The binder covers a largely helical face of a YlbF family regulator from Campylobacterales, where hydrophobic side chains lie among polar and acidic ones, with strand and loop residues alongside. The binder is a nanobody, whose variable loops are called CDR1, CDR2 and CDR3. All structures and outcomes here are computed predictions, not laboratory measurements.

Target sequence: MNTVEMAYECACFKKSEYEAKKAFDNQQDAYNYANVLAELMNEEFCSTHQFVSQKTEDDNFIIGVFDNPNAGSCGTGSSDSSCDSGSCGC

Starting nanobody: ELQLVESGGGLVQAGGSLTVSCAASGDLLEYYITGWSRQAPGKERELVAEINRRGRTRYADTVKGRFTISRDNAKNTLYLQMNSLKPEDTAMYYCAAFSLYNHELSQHWGQGTQVTVSG

A model of the two together, with the target as the first chain:
Amino acid sequence: MNTVEMAYECACFKKSEYEAKKAFDNQQDAYNYANVLAELMNEEFCSTHQFVSQKTEDDNFIIGVFDNPNAGSCGTGSSDSSCDSGSCGC
Amino acid sequence: ELQLVESGGGLVQAGGSLTVSCAASGDLLEYYITGWSRQAPGKERELVAEINRRGRTRYADTVKGRFTISRDNAKNTLYLQMNSLKPEDTAMYYCAAFSLYNHELSQHWGQGTQVTVSG
């Protein structure tokens, strides 16, 4: 059994209905899920955070959540989809 | 339903080049994270190269600088250009595509194309 777990649940993740921890029968499925979920969140969530799949010493996976240094400011009053689509909570 | 068919495998001399292709039907590859994996006899399958939906690529360390993955969305085809081939590259090469559906991993695999490097 191999698991994929969120290191931190940001607001966008909490709204998404994805599981914070999910188990798989084998390492390859866990790897593929972690990779795909991280890329989906980077593409579709706000730009506030960056998500990175990381393998643990136990052959499990953690999706790291990091501040995106190029994230736009929140609350500018001008609705740009890259800024306002979850910029305050993701 | 997405179906994947690999082609272009064959016998090639060490130091040579080969392009393998993966033709997709039933859906568009651009909606998937796509890639190539390989499996040599008696070894576990390993990731070789991957290209995400935005076109960002990743490579296994063993092939960096020698292999190039690309996706032609107009032709719905994934490619792997293999240069400076070594006998260690001999394997069955599999095309794969991944997405999330209802929060679950969806994965699609081709049947593979054999690449044999002699010399």

Numbering is sequential along each chain and follows no antibody scheme. Every substitution is made in the binder, and each design is compared with its parent, the best design so far.

## Design 1: position 105

Isoleucine goes in place of Leu105, a CDR3 residue resting against the target's Asn32, Tyr33 and Val36. Predicted binding is greatly reduced, and no reliable pose emerges. Isoleucine matches leucine in size but branches nearer the backbone, so shape probably matters here.

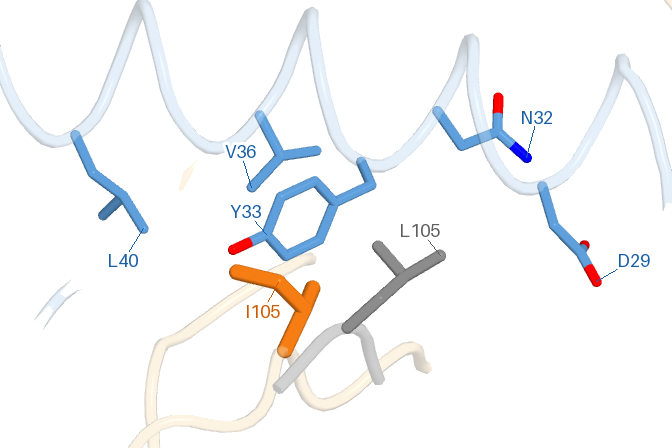
Isoleucine (orange) in place of Leu105 (gray), with target Asn32, Tyr33 and Val36 (blue). Here and below, any dashes link polar atoms that lie close in one sampled model; a bond that most other predictions lack is treated as absent in the text.

## Design 2: position 105

Threonine in place of Leu105 faces the same target residues. The predicted effect is strongly negative, again without a dependable pose. Threonine shares isoleucine's early branch and offers less hydrophobic surface, either of which could spoil the packing.

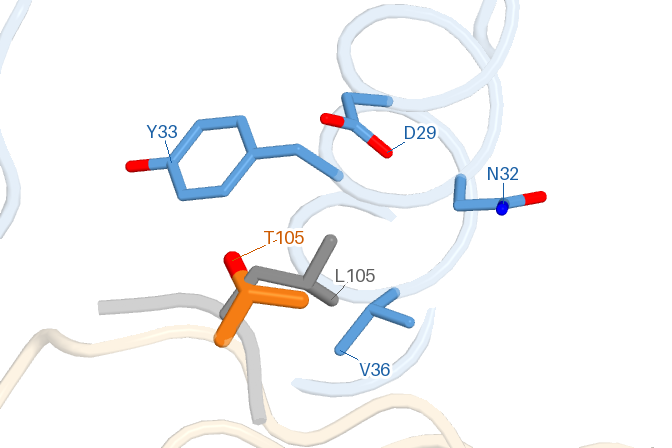
Threonine in place of Leu105, beside target Asn32, Tyr33 and Val36.

## Design 3: positions 103 and 105

Aspartate in place of Leu105 accompanies glutamine in place of His103, which touches target Glu17 and Tyr18 and hydrogen-bonds to the Ser16 backbone. Predicted binding is sharply reduced, leaving the pose uncertain. A carboxylate may suit leucine's site poorly, but the two substitutions cannot be judged separately.

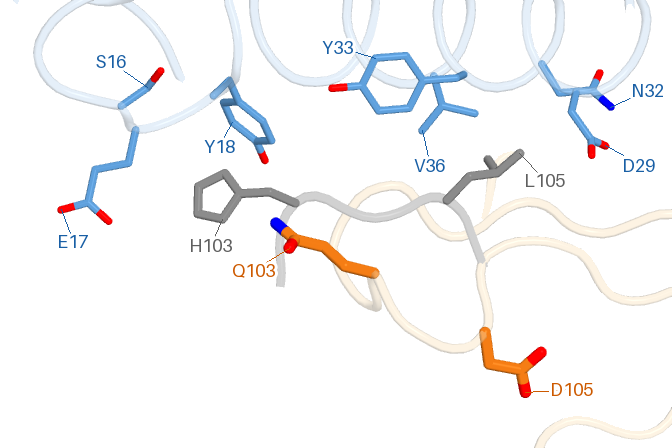
Glutamine in place of His103 and aspartate in place of Leu105, overlaid on the parent's pose near target Tyr18 and Tyr33.

## Design 4: positions 53, 100 and 105

Lysine goes in place of Arg53, glutamine in place of Leu100 and tyrosine in place of Leu105. Arg53, in CDR2, forms a salt bridge with target Glu43, while Leu100 lies against target Tyr18, Tyr33, Val36, Leu37 and Leu40. The predicted effect is very negative, with no trustworthy pose. A polar amide on that hydrophobic patch is one plausible cause.

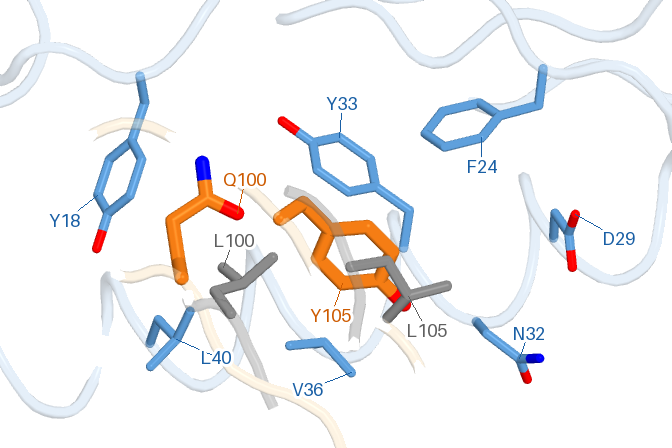
Glutamine in place of Leu100 and tyrosine in place of Leu105, with target Tyr33, Val36 and Leu40.

## Design 5: positions 33, 98 and 105

This design has alanine in place of Ile33, leucine in place of Phe98 and isoleucine in place of Leu105. Ile33, in CDR1, contacts target Val36 and Glu39; Phe98, in CDR3, contacts target Asn32 and Val36. Predicted binding is much reduced, and the pose is unresolved. Ile105 alone has such an effect, so little can be inferred about the other two.

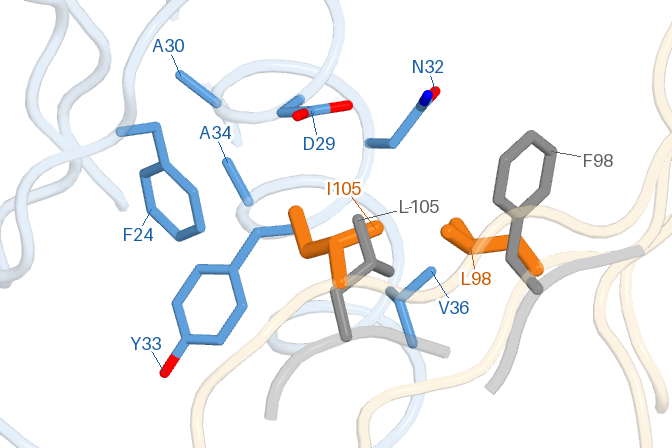
Isoleucine in place of Leu105 and leucine in place of Phe98, overlaid on the parent's pose near target Asn32, Tyr33 and Val36.

## Design 6: positions 53, 103 and 107

Tyrosine in place of Arg53 and aspartate in place of His103 join serine in place of Gln107, which hydrogen-bonds to target Asp29. A large negative effect is predicted, and the binder cannot be placed reliably. Removing a positive charge and adding a negative one probably suits this acidic surface badly.

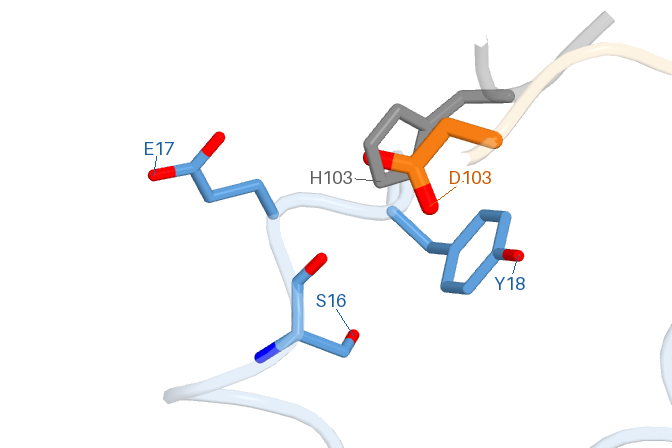
Aspartate in place of His103, overlaid on the parent's pose beside target Ser16, Glu17 and Tyr18.

## Design 7: positions 54, 98 and 100

The parent, still the starting nanobody, receives lysine in place of Arg54, serine in place of Phe98 and isoleucine in place of Leu100. Arg54 leans on target Glu43, and the other two both touch target Val36. Predicted binding is improved, and this design becomes the parent.

Lys54 hydrogen-bonds to the target's Glu43 backbone, Ser98 touches Val36, and Ile100 covers the hydrophobic patch except for Tyr18. Gln107 gains a hydrogen bond to target Asn32, while His103 loses its bond to Ser16. The new bonds or altered packing may help, but no substitution is isolated.

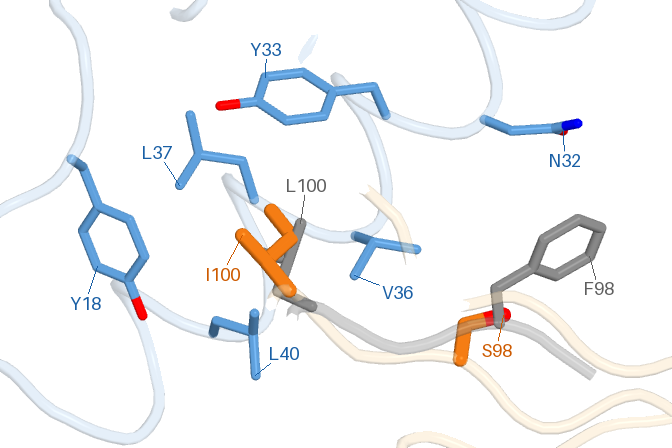
Isoleucine in place of Leu100 and serine in place of Phe98, with target Tyr33, Val36, Leu37 and Leu40.

## Design 8: positions 54, 56 and 107

Asparagine stands in place of Lys54, serine in place of Arg56 and isoleucine in place of Gln107. The old residues make polar contacts with target Glu43, Glu39 and Asn32 respectively, Arg56 through a salt bridge. The predicted effect is negative, with no clear pose. Losing positive charges near the glutamates is a likely contributor.

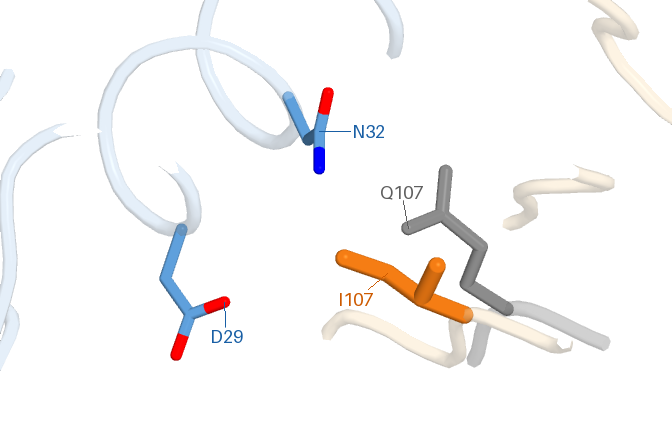
Isoleucine in place of Gln107, near target Asp29 and Asn32.

## Design 9: position 32

Proline goes in place of the binder's Tyr32, a CDR1 residue with no consistent target contact. The predicted effect is positive, and the proline is carried forward. It settles against target Val36 and Leu40, and the backbone of framework Arg45 hydrogen-bonds to target Gln28, although Lys54's packing and Gln107's hydrogen bond are lost. The compact ring probably extends the hydrophobic contact and may stiffen the loop.

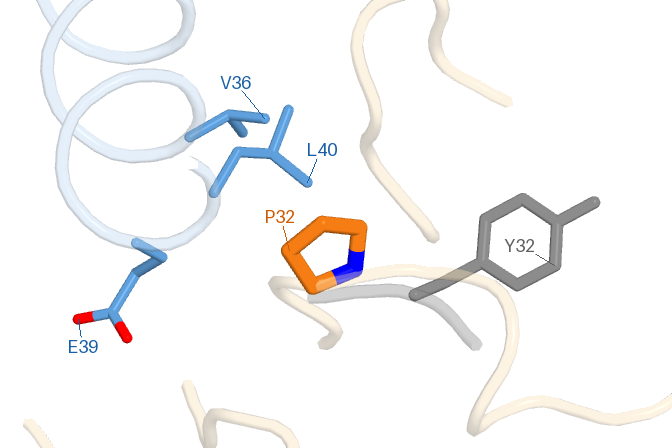
Proline in place of Tyr32, with the old binder overlaid on the new pose near target Val36, Glu39 and Leu40.

## Design 10: position 32

Glutamine in place of Pro32 changes the residue that now meets target Val36 and Leu40. Predicted binding is reduced. Glutamine touches both and also reaches target Glu39, suggesting that proline's rigidity or nonpolar character matters more than reach.

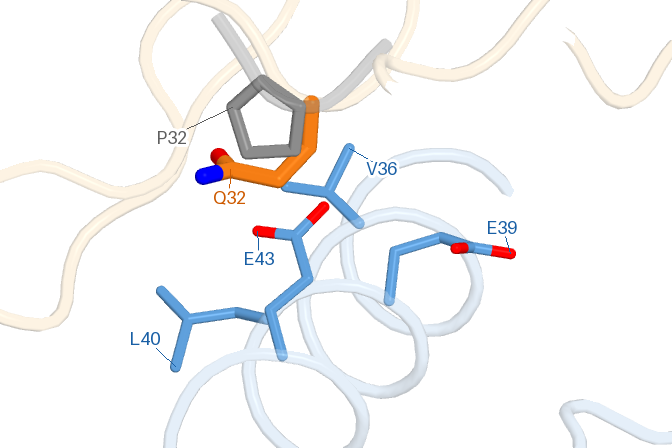
Glutamine in place of Pro32, with target Val36, Glu39 and Leu40.

## Design 11: positions 58, 99 and 107

Lysine goes in place of Arg58, which hydrogen-bonds to target Tyr31. With it come alanine in place of Ser99, which grazes target Val36, and serine in place of Gln107, which grazes Asp29 and Asn32. Together they have a negative predicted effect. Lys58 keeps the bond and the other two remain marginal, but Arg45 loses its bond to target Gln28. The contacts single out no substitution.

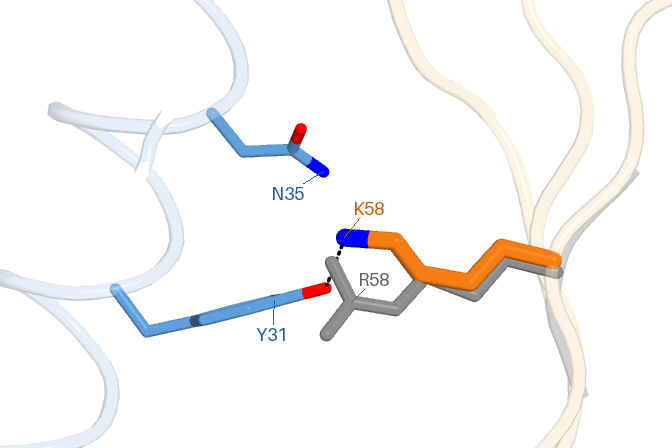
Lysine in place of Arg58, beside target Tyr31 and Asn35.

## Design 12: positions 54, 58 and 100

Lysine in place of Arg58 is now combined with arginine in place of Lys54, which has no lasting contact, and leucine in place of Ile100, on the hydrophobic patch. Predicted binding is essentially unchanged, and the parent stays. Arg54 brushes target Asn42, Lys58 bonds to Asn35, and Leu100 regains Tyr18. These conservative exchanges seem tolerated, though opposing effects could cancel.

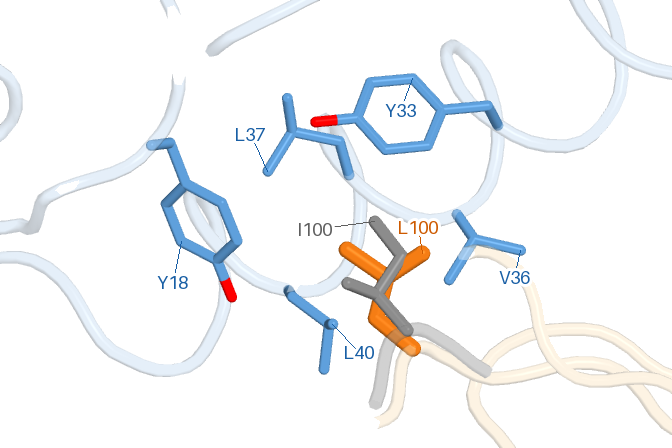
Leucine in place of Ile100, with target Tyr18, Tyr33, Val36, Leu37 and Leu40.

## Design 13: positions 99 and 105

Arginine in place of the marginal Ser99 accompanies phenylalanine in place of Leu105, which now contacts target Asp29, Asn32 and Tyr33. The result is reduced predicted binding. Arg99 only skims target Val36, Phe105 reaches Phe24, and His103 and Gln107 gain hydrogen bonds. However, the binder's Pro32, Arg45 and Arg58 lose contacts, perhaps because the added bulk nudges it aside.

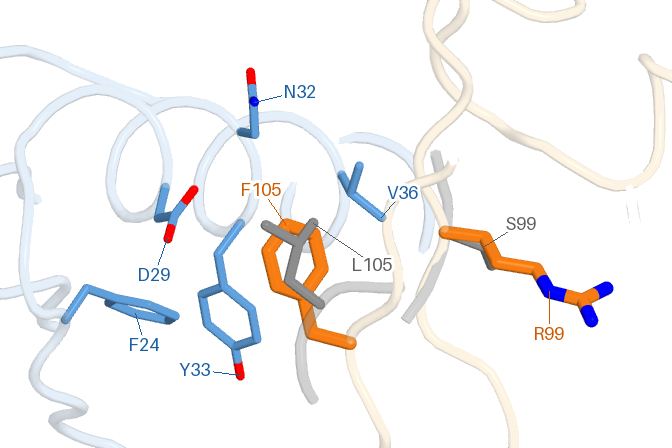
Phenylalanine in place of Leu105 and arginine in place of Ser99, with target Phe24, Tyr33 and Val36.

## Design 14: position 101

Proline goes in place of Tyr101, a CDR3 residue without a stable target contact. The predicted effect is negative. Proline makes no lasting contact either, and Gln107 gains packing against target Asn32, so the contacts do not explain the result. Proline may distort the loop next to Ile100.

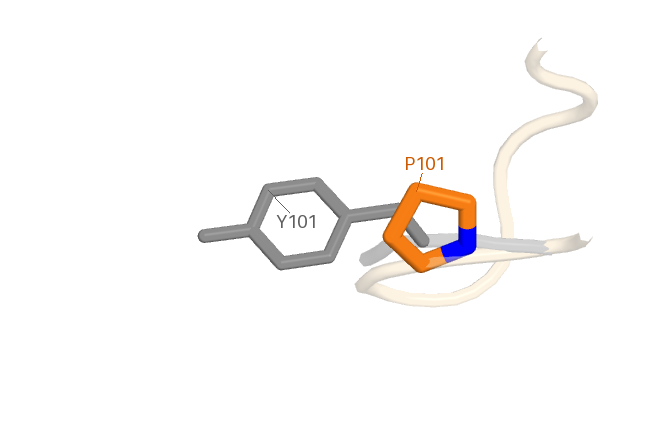
Proline in place of Tyr101, with no target residue near enough to draw.

## Design 15: positions 50 and 103

This design has asparagine in place of Glu50, a CDR2 residue hydrogen-bonded to target Tyr31 and Asn35, and arginine in place of His103, which lies against target Glu17 and Tyr18. Predicted binding is reduced. The shorter Asn50 scarcely reaches its partners, while Arg103 contacts target Glu19 and Lys22 instead. Pro32 and Arg58 also lose contacts. The missing hydrogen bonds are a plausible cause, though Arg103 may contribute.

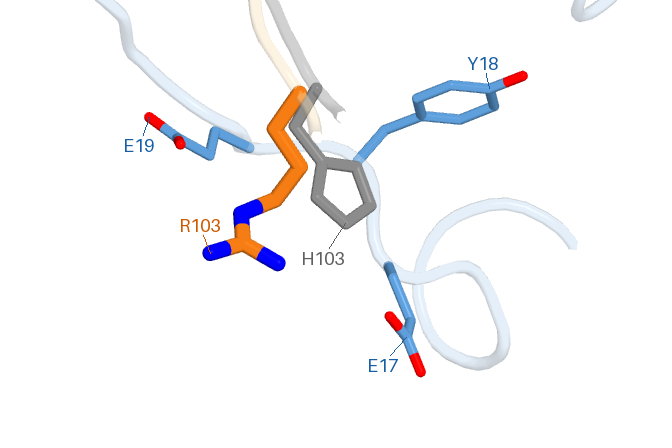
Arginine in place of His103, near target Glu17, Tyr18 and Glu19.

## Design 16: positions 32, 56 and 100

Tyrosine in place of Pro32 and leucine in place of Ile100 alter residues on target Val36 and Leu40, while glycine goes in place of Arg56, the salt-bridge partner of target Glu39. The predicted effect is strongly negative. The pose shifts: Tyr32 and Gly56 hold no steady contact, Leu100 touches only target Tyr18, and Glu50 approaches the like-charged target Glu39. Since leucine is tolerated in design 12, losing the proline and arginine is the likelier cause.

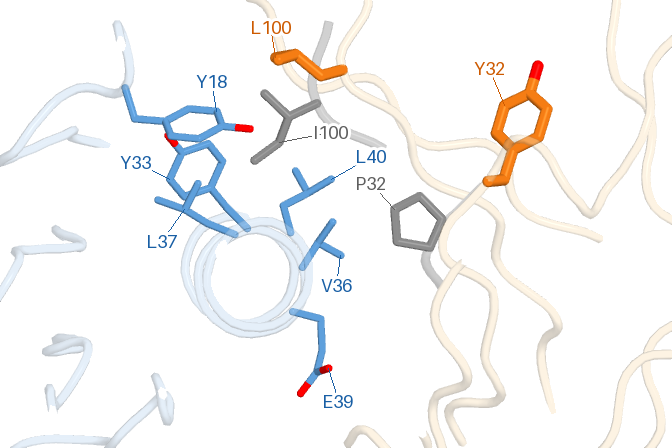
Leucine in place of Ile100 and tyrosine in place of Pro32, with target Tyr18, Val36 and Leu40.

## Design 17: positions 98 and 104

Phenylalanine returns in place of Ser98, which hardly touches target Val36, and asparagine goes in place of Glu104, which forms a salt bridge with target Lys22. Predicted binding is improved, making this the new parent. Phe98 rests on target Asn32, Asn104 hydrogen-bonds to Lys22, and Gln107 bonds to Asp29. The ring probably restores useful packing while the amide preserves a polar link, but either substitution could account for the gain.

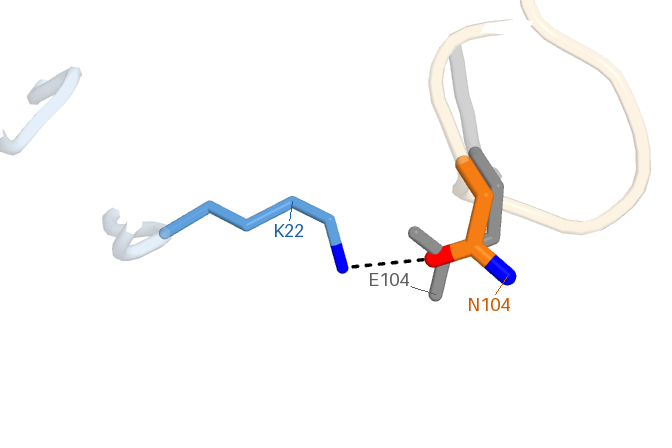
Asparagine in place of Glu104, beside target Lys22.

## Design 18: position 106

Glutamate goes in place of Ser106, a CDR3 residue with no persistent target contact. Predicted binding stays about the same, and the parent is kept. Glutamate also finds no partner, which probably explains why its charge matters little.

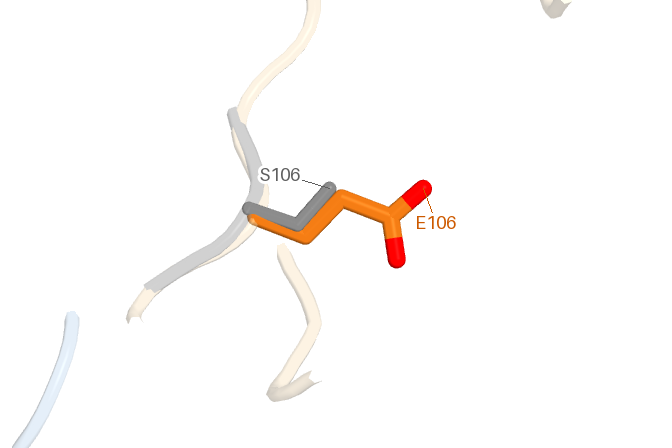
Glutamate in place of Ser106, with no target residue close enough to show.

## Design 19: positions 53, 100 and 104

Phenylalanine stands in place of Arg53, and arginine in place of both Ile100 and Asn104. The old residues meet the target's Glu43, hydrophobic patch and Lys22 respectively. Predicted binding is greatly reduced, and no credible pose remains. Each change could contribute, by removing a salt bridge, burying a charge or bringing positive charges together.

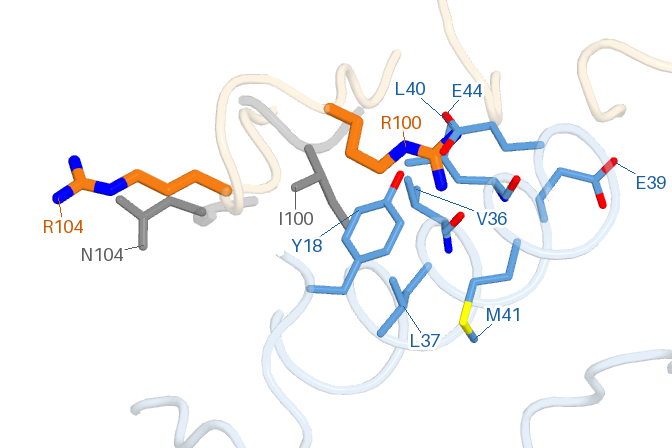
Arginine in place of Ile100 and Asn104, overlaid on the parent's pose near target Val36, Leu37 and Leu40.

## What the target favors

Design 17 is the best overall, with a confidently modelled interface and predicted binding greatly improved over the start. It carries proline in place of Tyr32, lysine in place of Arg54, isoleucine in place of Leu100 and asparagine in place of Glu104.

Final nanobody: ELQLVESGGGLVQAGGSLTVSCAASGDLLEYPITGWSRQAPGKERELVAEINRKGRTRYADTVKGRFTISRDNAKNTLYLQMNSLKPEDTAMYYCAAFSIYNHNLSQHWGQGTQVTVSG

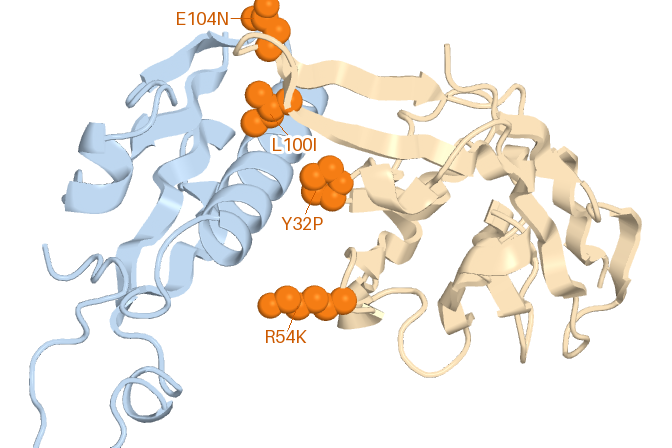
The final complex, with the target pale blue, the binder pale orange and side chains that differ from the start as orange spheres.

The predictions favor a nonpolar center fitted to the target's helix. Binder position 100 takes isoleucine or leucine against target Tyr33, Val36, Leu37 and Leu40, supported by the binder's Pro32, Ile33 and Phe98. Proline at 32 is the only gain traced to a single substitution. Position 105 favors leucine: every design replacing it fares worse, even with isoleucine.

Around that center, the predictions favor matched polar groups. The binder's Glu50 bonds to target Tyr31 and Asn35, Asn52 to Glu39, Asn104 to Lys22 and Gln107 to Asp29, while Arg53 pairs with target Glu43 and His103 lies against Glu17.

They disfavor proline at 101 and, on evidence mostly from combined substitutions, polar or charged residues at 100 and 105, replacement of Glu50 or His103, and loss of positive charge from CDR2 near the target's Glu39 and Glu43.